The target is a putative pterin-4-alpha-carbinolamine dehydratase from Rhodobacterales. The site is mostly helical, with a hydrophobic patch bordered by charged side chains and a loop near the N-terminus. The binder is a nanobody, numbered sequentially along its chain rather than by an antibody scheme. All structures and binding outcomes here are computational estimates, and none has been measured.

Target sequence: MSDILSDEARHLLLEPLLKNGWALAEGRDALVKTYKFDSFVDAFGWMTRVAMWAEKWDHHPAWRNVYKTVEVELWSHDLGGLCAQDAKLARKMDSLICQSC

Starting nanobody: QVQLVEYGGGSVQAGGYLRLSCVASGSLSIIDVIGWYRQAPGKERELVASILDNGGTVYADSVKGRFTISRDNAKNTVYLQMNSLKPEDTAVYYCAAILKSNLDAVYWGQGTQVTVSS

Folding the sequences together gives this model.
Amino acid sequence: MSDILSDEARHLLLEPLLKNGWALAEGRDALVKTYKFDSFVDAFGWMTRVAMWAEKWDHHPAWRNVYKTVEVELWSHDLGGLCAQDAKLARKMDSLICQSC
Amino acid sequence: QVQLVEYGGGSVQAGGYLRLSCVASGSLSIIDVIGWYRQAPGKERELVASILDNGGTVYADSVKGRFTISRDNAKNTVYLQMNSLKPEDTAVYYCAAILKSNLDAVYWGQGTQVTVSS
């Protein structure tokens, strides 16, 4: 289990995510992003691919899916905030969106 | 473990340019993200620019359009090209990296002074 991100690590790990549509939750040390897909099957397929990595890394997102939309929140409940594994999963989520369809 | 050494600092007049280099003691392939911070006297250290393993870059708003970060994997070096320098760019510039093997640890260089006079 990683520690809460240090101030220096936050800048290096989080800034690229913030540039790519992630945001810090207001009033909480958590990352949030909403993904919109062309279809429900695309959304669910993407969630399935993410789930494989989440299980491999034993680090699971808080998320909800309504039709073509998936809302994601990442933070470490044990720590009460963001750790490096949250940033790692966030980058994997972005990478699993089709990059060269 | 990685050691980082900065080069290229110095004094220049406003409107001038400098190029900083950060040389890593090993291959850049072990680095998850590497970038530049700066700290002016009496101010907090701030991120200036960073570059990810996949080539993605991030810039602070205050330097966007004036500074460019790049990397040369063959030389294990990351560059910061600083153009249109302003007196408010005066600071000690530090290279910082996070390794793929341990994302919780930040490795720092010793820093190099950049001074921009009007």
């Amino acid at each position: 289990m990683s520690d809460i991100l240090s101030d220096e690590a936050r800048h290096l790990l989080l800034e690229p995510l913030l540039k790519n549509g992630w945001a810090l939750a207001e009033g909480r040390d958590a990352l949030v992003k909403t993904y919109k897909f062309d279809s429900f099957v695309d959304a669910f397929g993407w969630m399935t691919r993410v789930a494989m990595w989440a299980e491999k890394w034993d680090h699971h997102p808080a998320w909800r899916n309504v039709y073509k939309t998936v809302e994601v929140e990442l933070w470490s409940h044990d720590l009460g905030g963001l750790c490096a594994q949250d940033a790692k999963l966030a980058r994997k989520m972005d990478s699993l969106i089709c990059q060269s369809c | 473990q990685v050691q980082l050494v900065e080069y290229g600092g110095g004094s220049v007049q406003a409107g001038g340019y400098l190029r900083l280099s950060c040389v890593a003691s090993g291959s850049l392939s072990i680095i998850d993200v590497i970038g530049w911070y700066r700290q002016a006297p009496g101010k907090e250290r701030e991120l200036v620019a960073s570059i990810l393993d996949n080539g993605g870059t991030v810039y602070a708003d205050s330097v966007k359009g004036r500074f460019t970060i790049s990397r040369d994997n063959a030389k294990n070096t990351v560059y910061l090209q600083m153009n249109s320098l302003k007196p408010e760019d005066t600071a000690v510039y530090y290279c910082a990296a996070i390794l793929k093997s341990n994302l919780d640890a930040v490795y720092w260089g010793q820093g190099t002074q950049v001074t921009v006079s009007s």

The starting design lies across the target's Leu12, Leu13 and Pro16, using its CDR loops and several framework residues. Each variant is built on the running best and compared with it. Edited residues always belong to the binder, and the residues they touch to the target.

The first variant combines D32Q in CDR1 with D104L in CDR3. Asp32 forms a salt bridge with the target's Arg91, and Asp104 hydrogen-bonds to Ser2. The variant ranks worse, and the prediction settles on no reliable pose. Giving up two polar contacts may be the cause, though the edits cannot be judged separately.

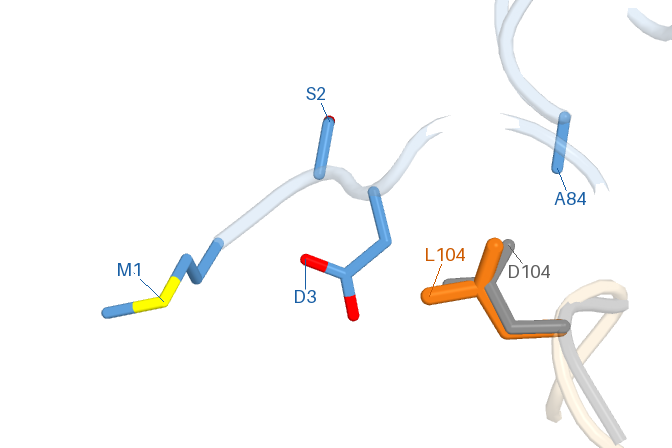
D104L beside target Met1, Ser2, Asp3 and Ala84, with the old side chain gray, the new one orange and target residues blue. Each close-up shows one of several predicted models, with close polar atoms joined by dashes; the discussion ignores those that don't recur across predictions.

T57D and A96E add two acids. Thr57 in CDR2 has no consistent target contact, while Ala96 in CDR3 grazes Leu12. The predicted effect is strongly negative, with no dependable pose. One possible reason is that Glu96 brings a charge close to the hydrophobic Leu12, but Asp57 may also contribute.

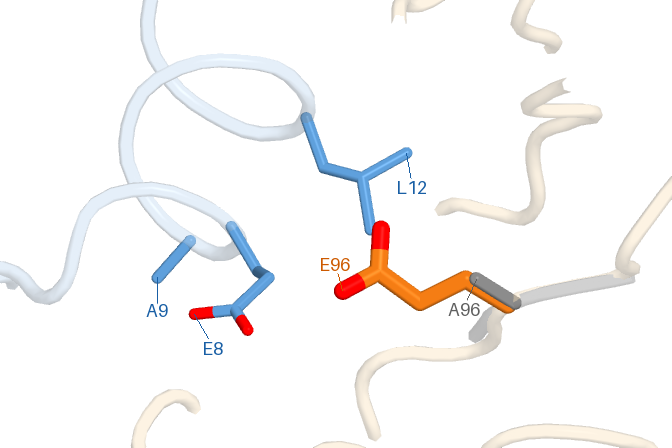
A96E near target Glu8, Ala9 and Leu12, with the variant laid onto the earlier design's pose.

I98R replaces a CDR3 isoleucine that rests against the target's Ala9, Leu12 and Leu13. Predicted affinity decreases sharply, and the binder cannot be placed with confidence. A long, charged side chain probably matches neither the shape nor the chemistry of this nonpolar patch.

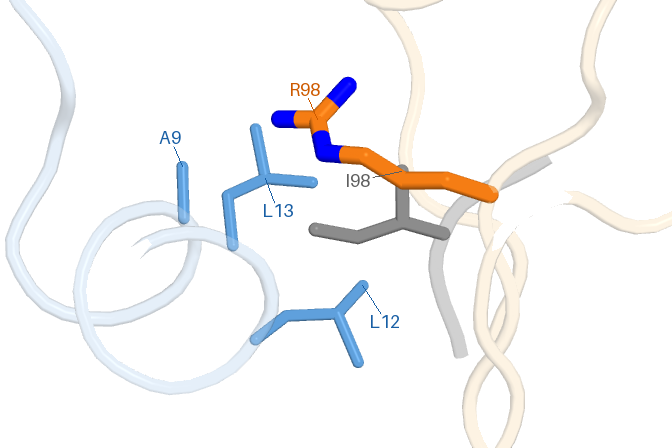
I98R with target Ala9, Leu12 and Leu13.

V58I and L103W enlarge two hydrophobic residues. Val58 in CDR2 lies against Glu15, Pro16 and Lys19, and Leu103 in CDR3 against Ala84 and Lys88. The pair comes out ahead in the prediction and becomes the running best. Ile58 keeps the same partners, while Trp103 adds Leu13, Ala87 and Arg91. Its broad ring can cover the nonpolar stems of lysine and arginine, a plausible source of the gain, although neither edit is tested alone here.

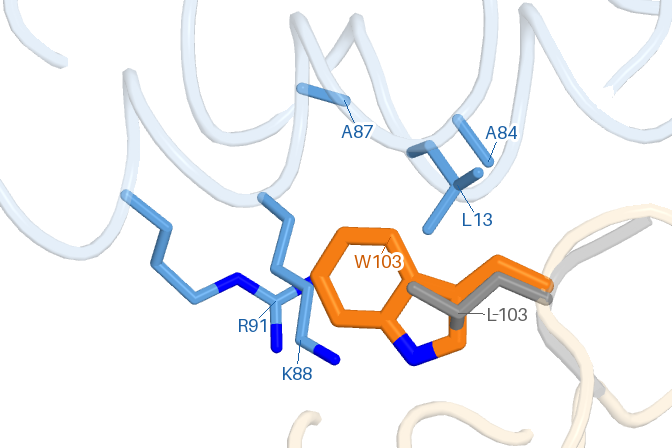
L103W among target Leu13, Ala84, Ala87, Lys88 and Arg91.

The next variant reverses one edit with I58V and adds V106I in CDR3. Ile58 touches Glu15, Pro16 and Lys19, and Val106 touches Glu8 and Ala9. Predicted affinity increases, so both edits are carried forward. Val58 gives up Lys19 and Ile106 touches only Glu8 in this model, but the binder's Leu52 now reaches Arg91 and its Asp104 regains the hydrogen bond to Ser2. A small change in seating may matter more than the edited residues' own contacts.

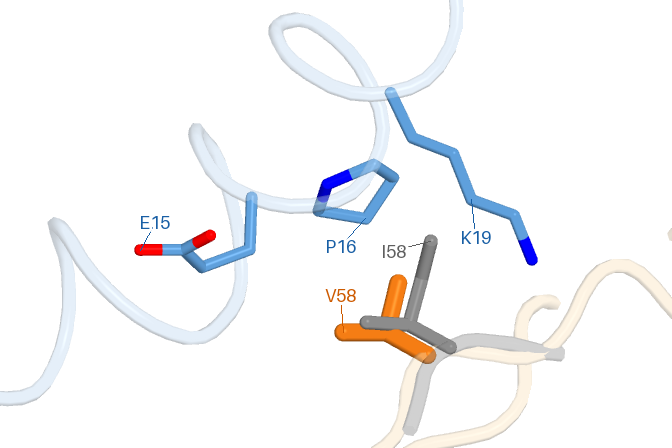
I58V with target Glu15, Pro16 and Lys19.

D32T removes the aspartate that pairs with the target's Arg91. The variant ranks better and takes over as the running best. Thr32 hydrogen-bonds to Arg91, and the binder's Asp53 in CDR2 now supplies a salt bridge to it. A small, neutral hydroxyl side chain seems to let the arginine engage both loops.

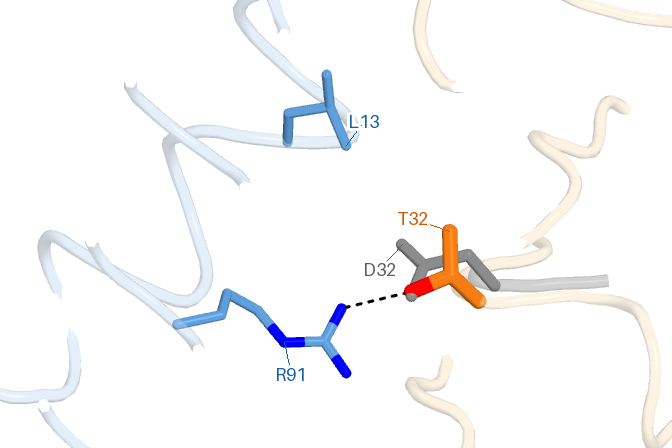
D32T next to target Leu13 and Arg91.

T32W puts a large aromatic ring in place of that hydrogen bond to Arg91. It falls far behind in the prediction. Trp32 lies against Leu13 and Arg91, but the binder's Trp103 loses Arg91, its Asp104 and Thr57 lose hydrogen bonds to Ser2 and Lys19, and its Lys64 comes close to the like-charged Lys19. The bulk appears to disturb the fit across the interface.

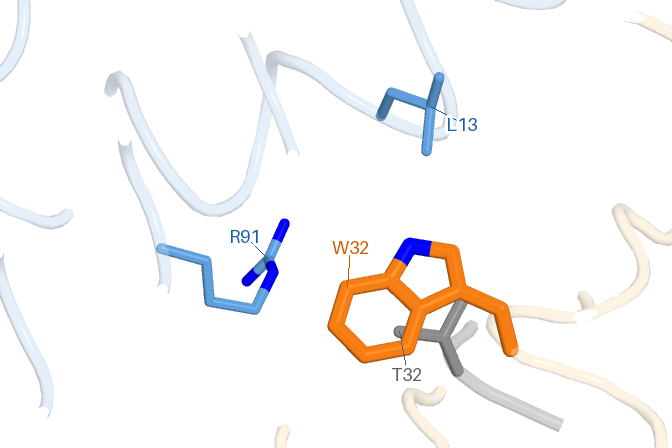
T32W next to target Leu13 and Arg91.

I98L swaps isoleucine for its isomer at a position that contacts the target's Leu12 and Leu13. The edit is expected to hurt badly, and no trustworthy pose emerges. Since size and hydrophobicity hardly change, the position probably depends on isoleucine's particular shape, including its branch next to the backbone.

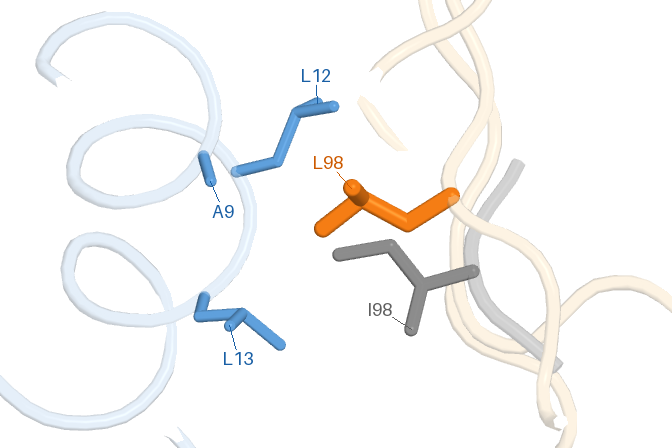
I98L with target Ala9, Leu12 and Leu13.

V33L comes with D104T. Val33 in CDR1 sits on Leu12, and Asp104 touches and hydrogen-bonds to Ser2. Together they rank much worse. Leu33 only brushes Leu12, Pro16 and Arg91, and Thr104 only brushes Asp3 and Ala84. The binder's framework Tyr37 also loses its hydrogen bond to the Glu8 backbone, and its Thr57 the one to Lys19, suggesting a generally looser fit.

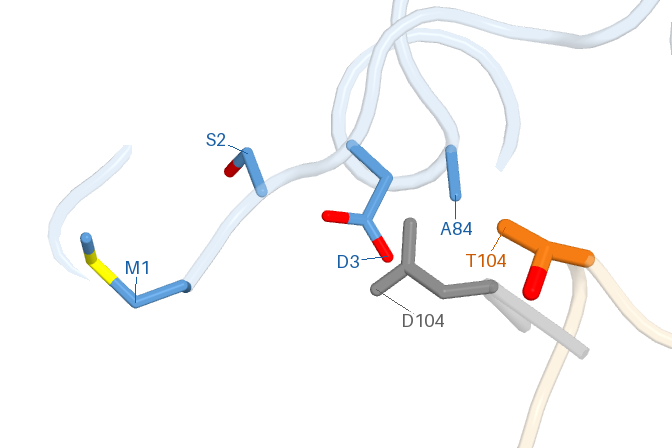
D104T near target Met1, Ser2, Asp3 and Ala84.

V33I and D104Q change the same two positions, which contact Leu12 and Ser2 respectively. The predicted effect is negative. Ile33 touches Leu12 and Pro16, while Gln104 leaves Ser2 to bond with the Asp3 backbone and lie against Asp3 and Ala84. The binder's Tyr37 loses Leu12 and its Ile106 loses Ala9, so the new contacts may come at the expense of existing packing.

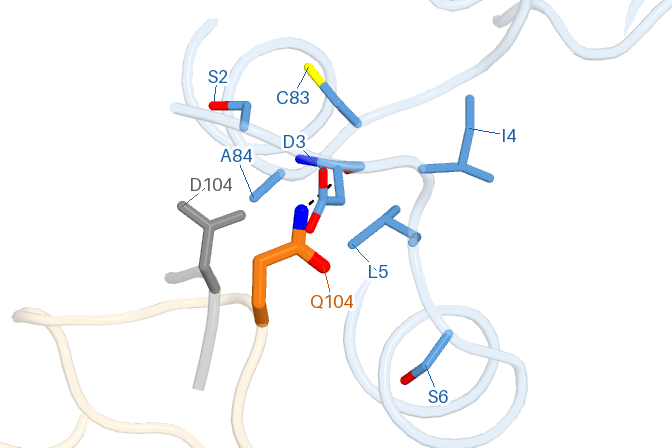
D104Q with target Ser2 through Ser6, Cys83 and Ala84.

Another variant pairs D104Q with S50G in CDR2. Ser50 is in marginal contact with Leu12, and Asp104 bonds to Ser2. Predicted affinity decreases steeply. Gln104 hydrogen-bonds to both Ser2 and the Asp3 backbone, while Gly50 has no stable contact. Near the target's Lys19, the binder's Thr57 loses its backbone hydrogen bond and its Lys64 brings a like charge. Glycine may loosen CDR2, but its share of the loss is unknown.

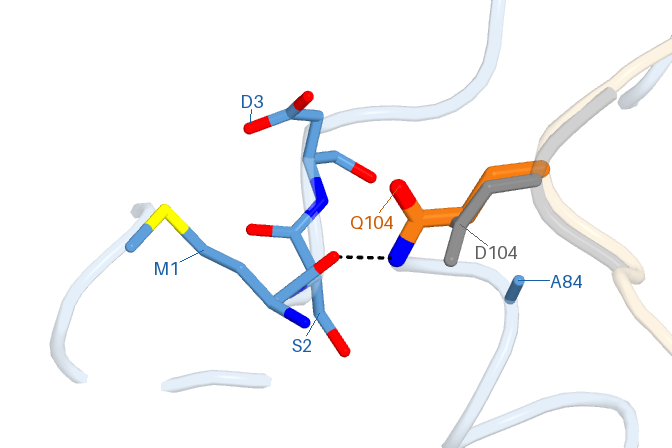
D104Q near target Met1, Ser2, Asp3 and Ala84.

V58I is now tried alone, where valine contacts the target's Glu15 and Pro16. The predicted effect is neutral, and the running best keeps valine. Ile58 adds Lys19 with no evident benefit. This suggests that L103W and V106I, rather than the accompanying edits at position 58, account for the earlier gains.

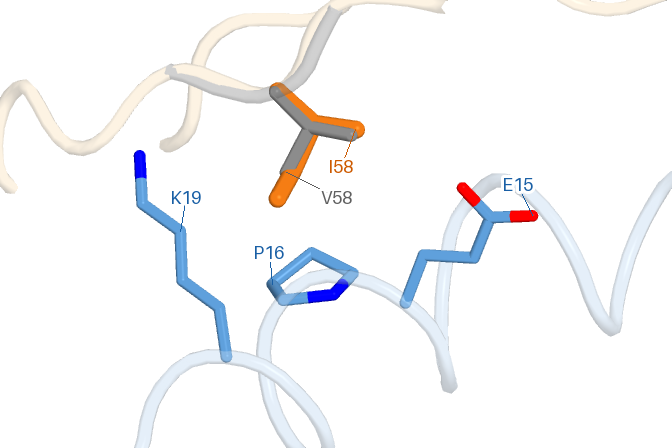
V58I with target Glu15, Pro16 and Lys19.

I98T and I106V shrink two CDR3 isoleucines. Ile98 covers Leu12 and Leu13, and Ile106 touches Glu8 and Ala9 in the running best. The pair comes out well behind in the prediction. Val106 keeps its partners and adds Leu12, but Thr98 scarcely reaches the leucines, and the binder's Thr32 and Leu52 both lose Arg91. Threonine is branched like isoleucine but probably too short and polar here, though the reversal at 106 may also cost something.

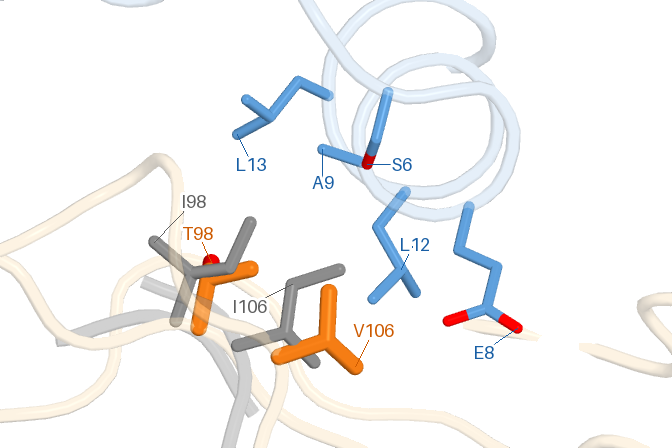
I106V and I98T with target Ser6, Glu8, Ala9, Leu12 and Leu13.

T32L exchanges the hydroxyl that bonds to the target's Arg91 for a purely hydrophobic side chain. The variant ranks worse. Leu32 makes only glancing contact with Leu13 and Arg91, and the binder's Leu52 loses Arg91. Like tryptophan, leucine seems a poor substitute for a small polar partner to the arginine.

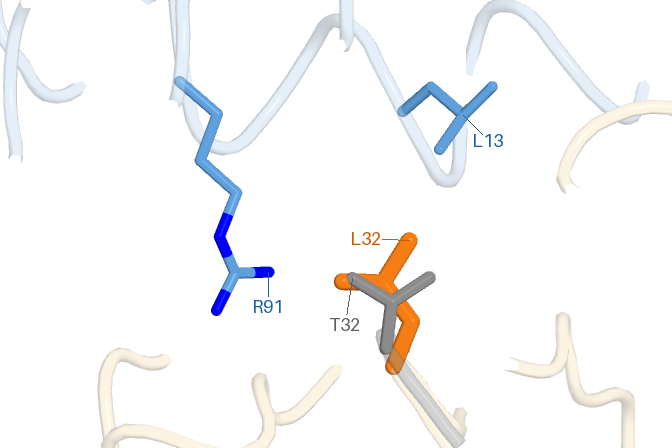
T32L next to target Leu13 and Arg91.

I98E places an acid where isoleucine meets the target's Leu12 and Leu13. The predicted effect is large and negative. The binder adopts a different pose, in which Glu98 forms a salt bridge with Arg91. That ion pair evidently does not make up for losing the close hydrophobic fit on the leucines.

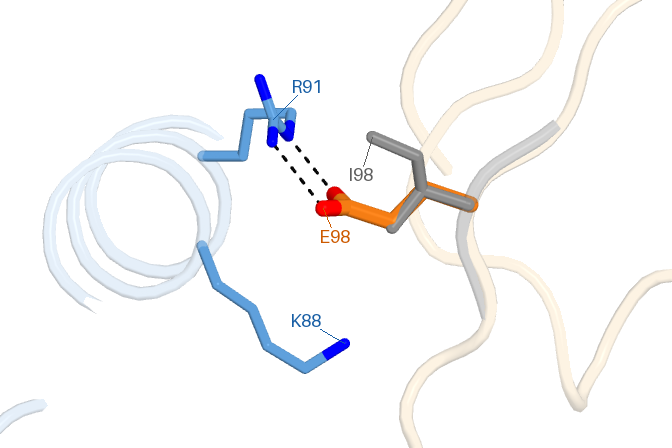
I98E with target Lys88 and Arg91, the earlier binder laid onto the variant's pose.

S50I enlarges the CDR2 serine that just grazes the target's Leu12. Predicted affinity is essentially unchanged, so Ser50 stays. Ile50 settles against Leu12 and Pro16. There appears to be room for it, but the contacts do not explain why the extra packing brings no gain.

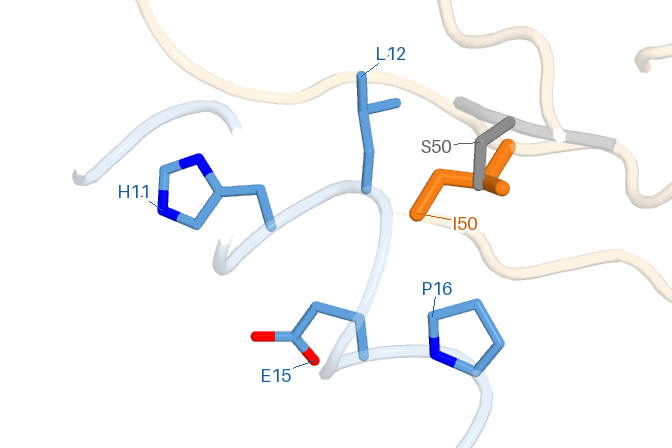
S50I with target His11, Leu12, Glu15 and Pro16.

L52N substitutes a polar residue of similar size for the CDR2 leucine that touches Pro16 and Arg91. It is expected to hurt. Asn52 keeps Arg91 but loses Pro16, and the binder's Trp103 also loses Arg91. An amide is likely a poorer partner than leucine for the nonpolar proline ring.

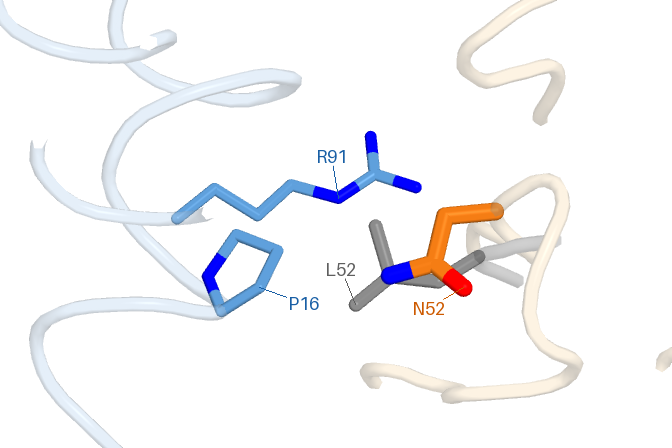
L52N with target Pro16 and Arg91.

I98W with W103A moves the tryptophan within CDR3. Ile98 contacts Leu12 and Leu13, and Trp103 spans Leu13, Ala87, Lys88 and Arg91. The variant ranks far worse and yields no convincing pose. Crowding at 98 and lost coverage at 103 are both plausible causes, and either could be enough.

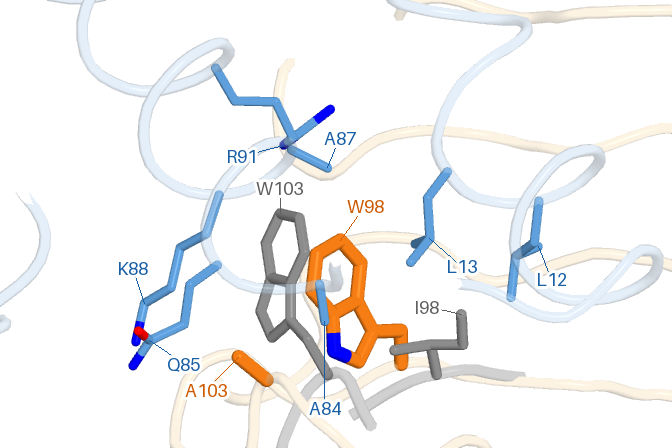
W103A and I98W with target Leu12, Leu13, Ala84, Gln85, Ala87, Lys88 and Arg91.

The best design overall carries D32T, L103W and V106I. It ranks far better than the start in the prediction, although its modelled interface is only moderately confident.

Final nanobody: QVQLVEYGGGSVQAGGYLRLSCVASGSLSIITVIGWYRQAPGKERELVASILDNGGTVYADSVKGRFTISRDNAKNTVYLQMNSLKPEDTAVYYCAAILKSNWDAIYWGQGTQVTVSS

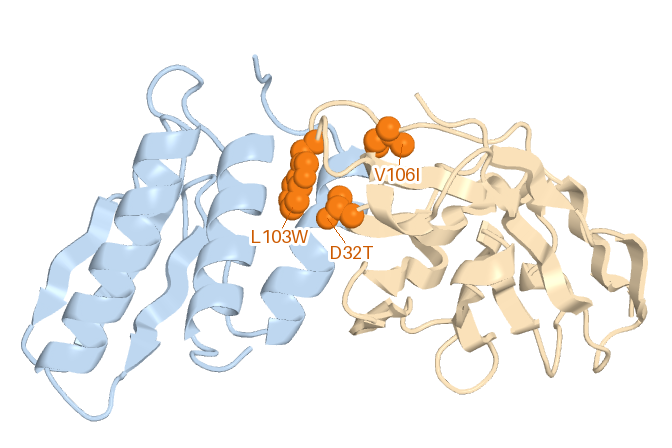
The final complex, with the target pale blue, the binder pale orange and side chains that differ from the start as orange spheres.

The predictions favor a binder that fits closely over the target's Leu12, Leu13 and Pro16. Binder position 98 wants isoleucine, since even leucine fares much worse. Val33 and the framework Tyr37 help cover Leu12, and position 52 prefers leucine to asparagine against Pro16. A large aromatic at 103 appears to suit the surface formed by Leu13, Ala87, Lys88 and Arg91, and isoleucine at 106 the edge at Glu8 and Ala9.

Around the target's Arg91, the predictions favor a small hydroxyl side chain at binder position 32, with Asp53 providing the salt bridge. Asp104, bonded to the target's Ser2, is worth keeping along with Val33, though both were only ever replaced alongside another edit. Positions 50 and 58 accept isoleucine without predicted gain. The changes to avoid are charge or altered shape at 98, bulky hydrophobic residues at 32, and added acids at 57 and 96 together.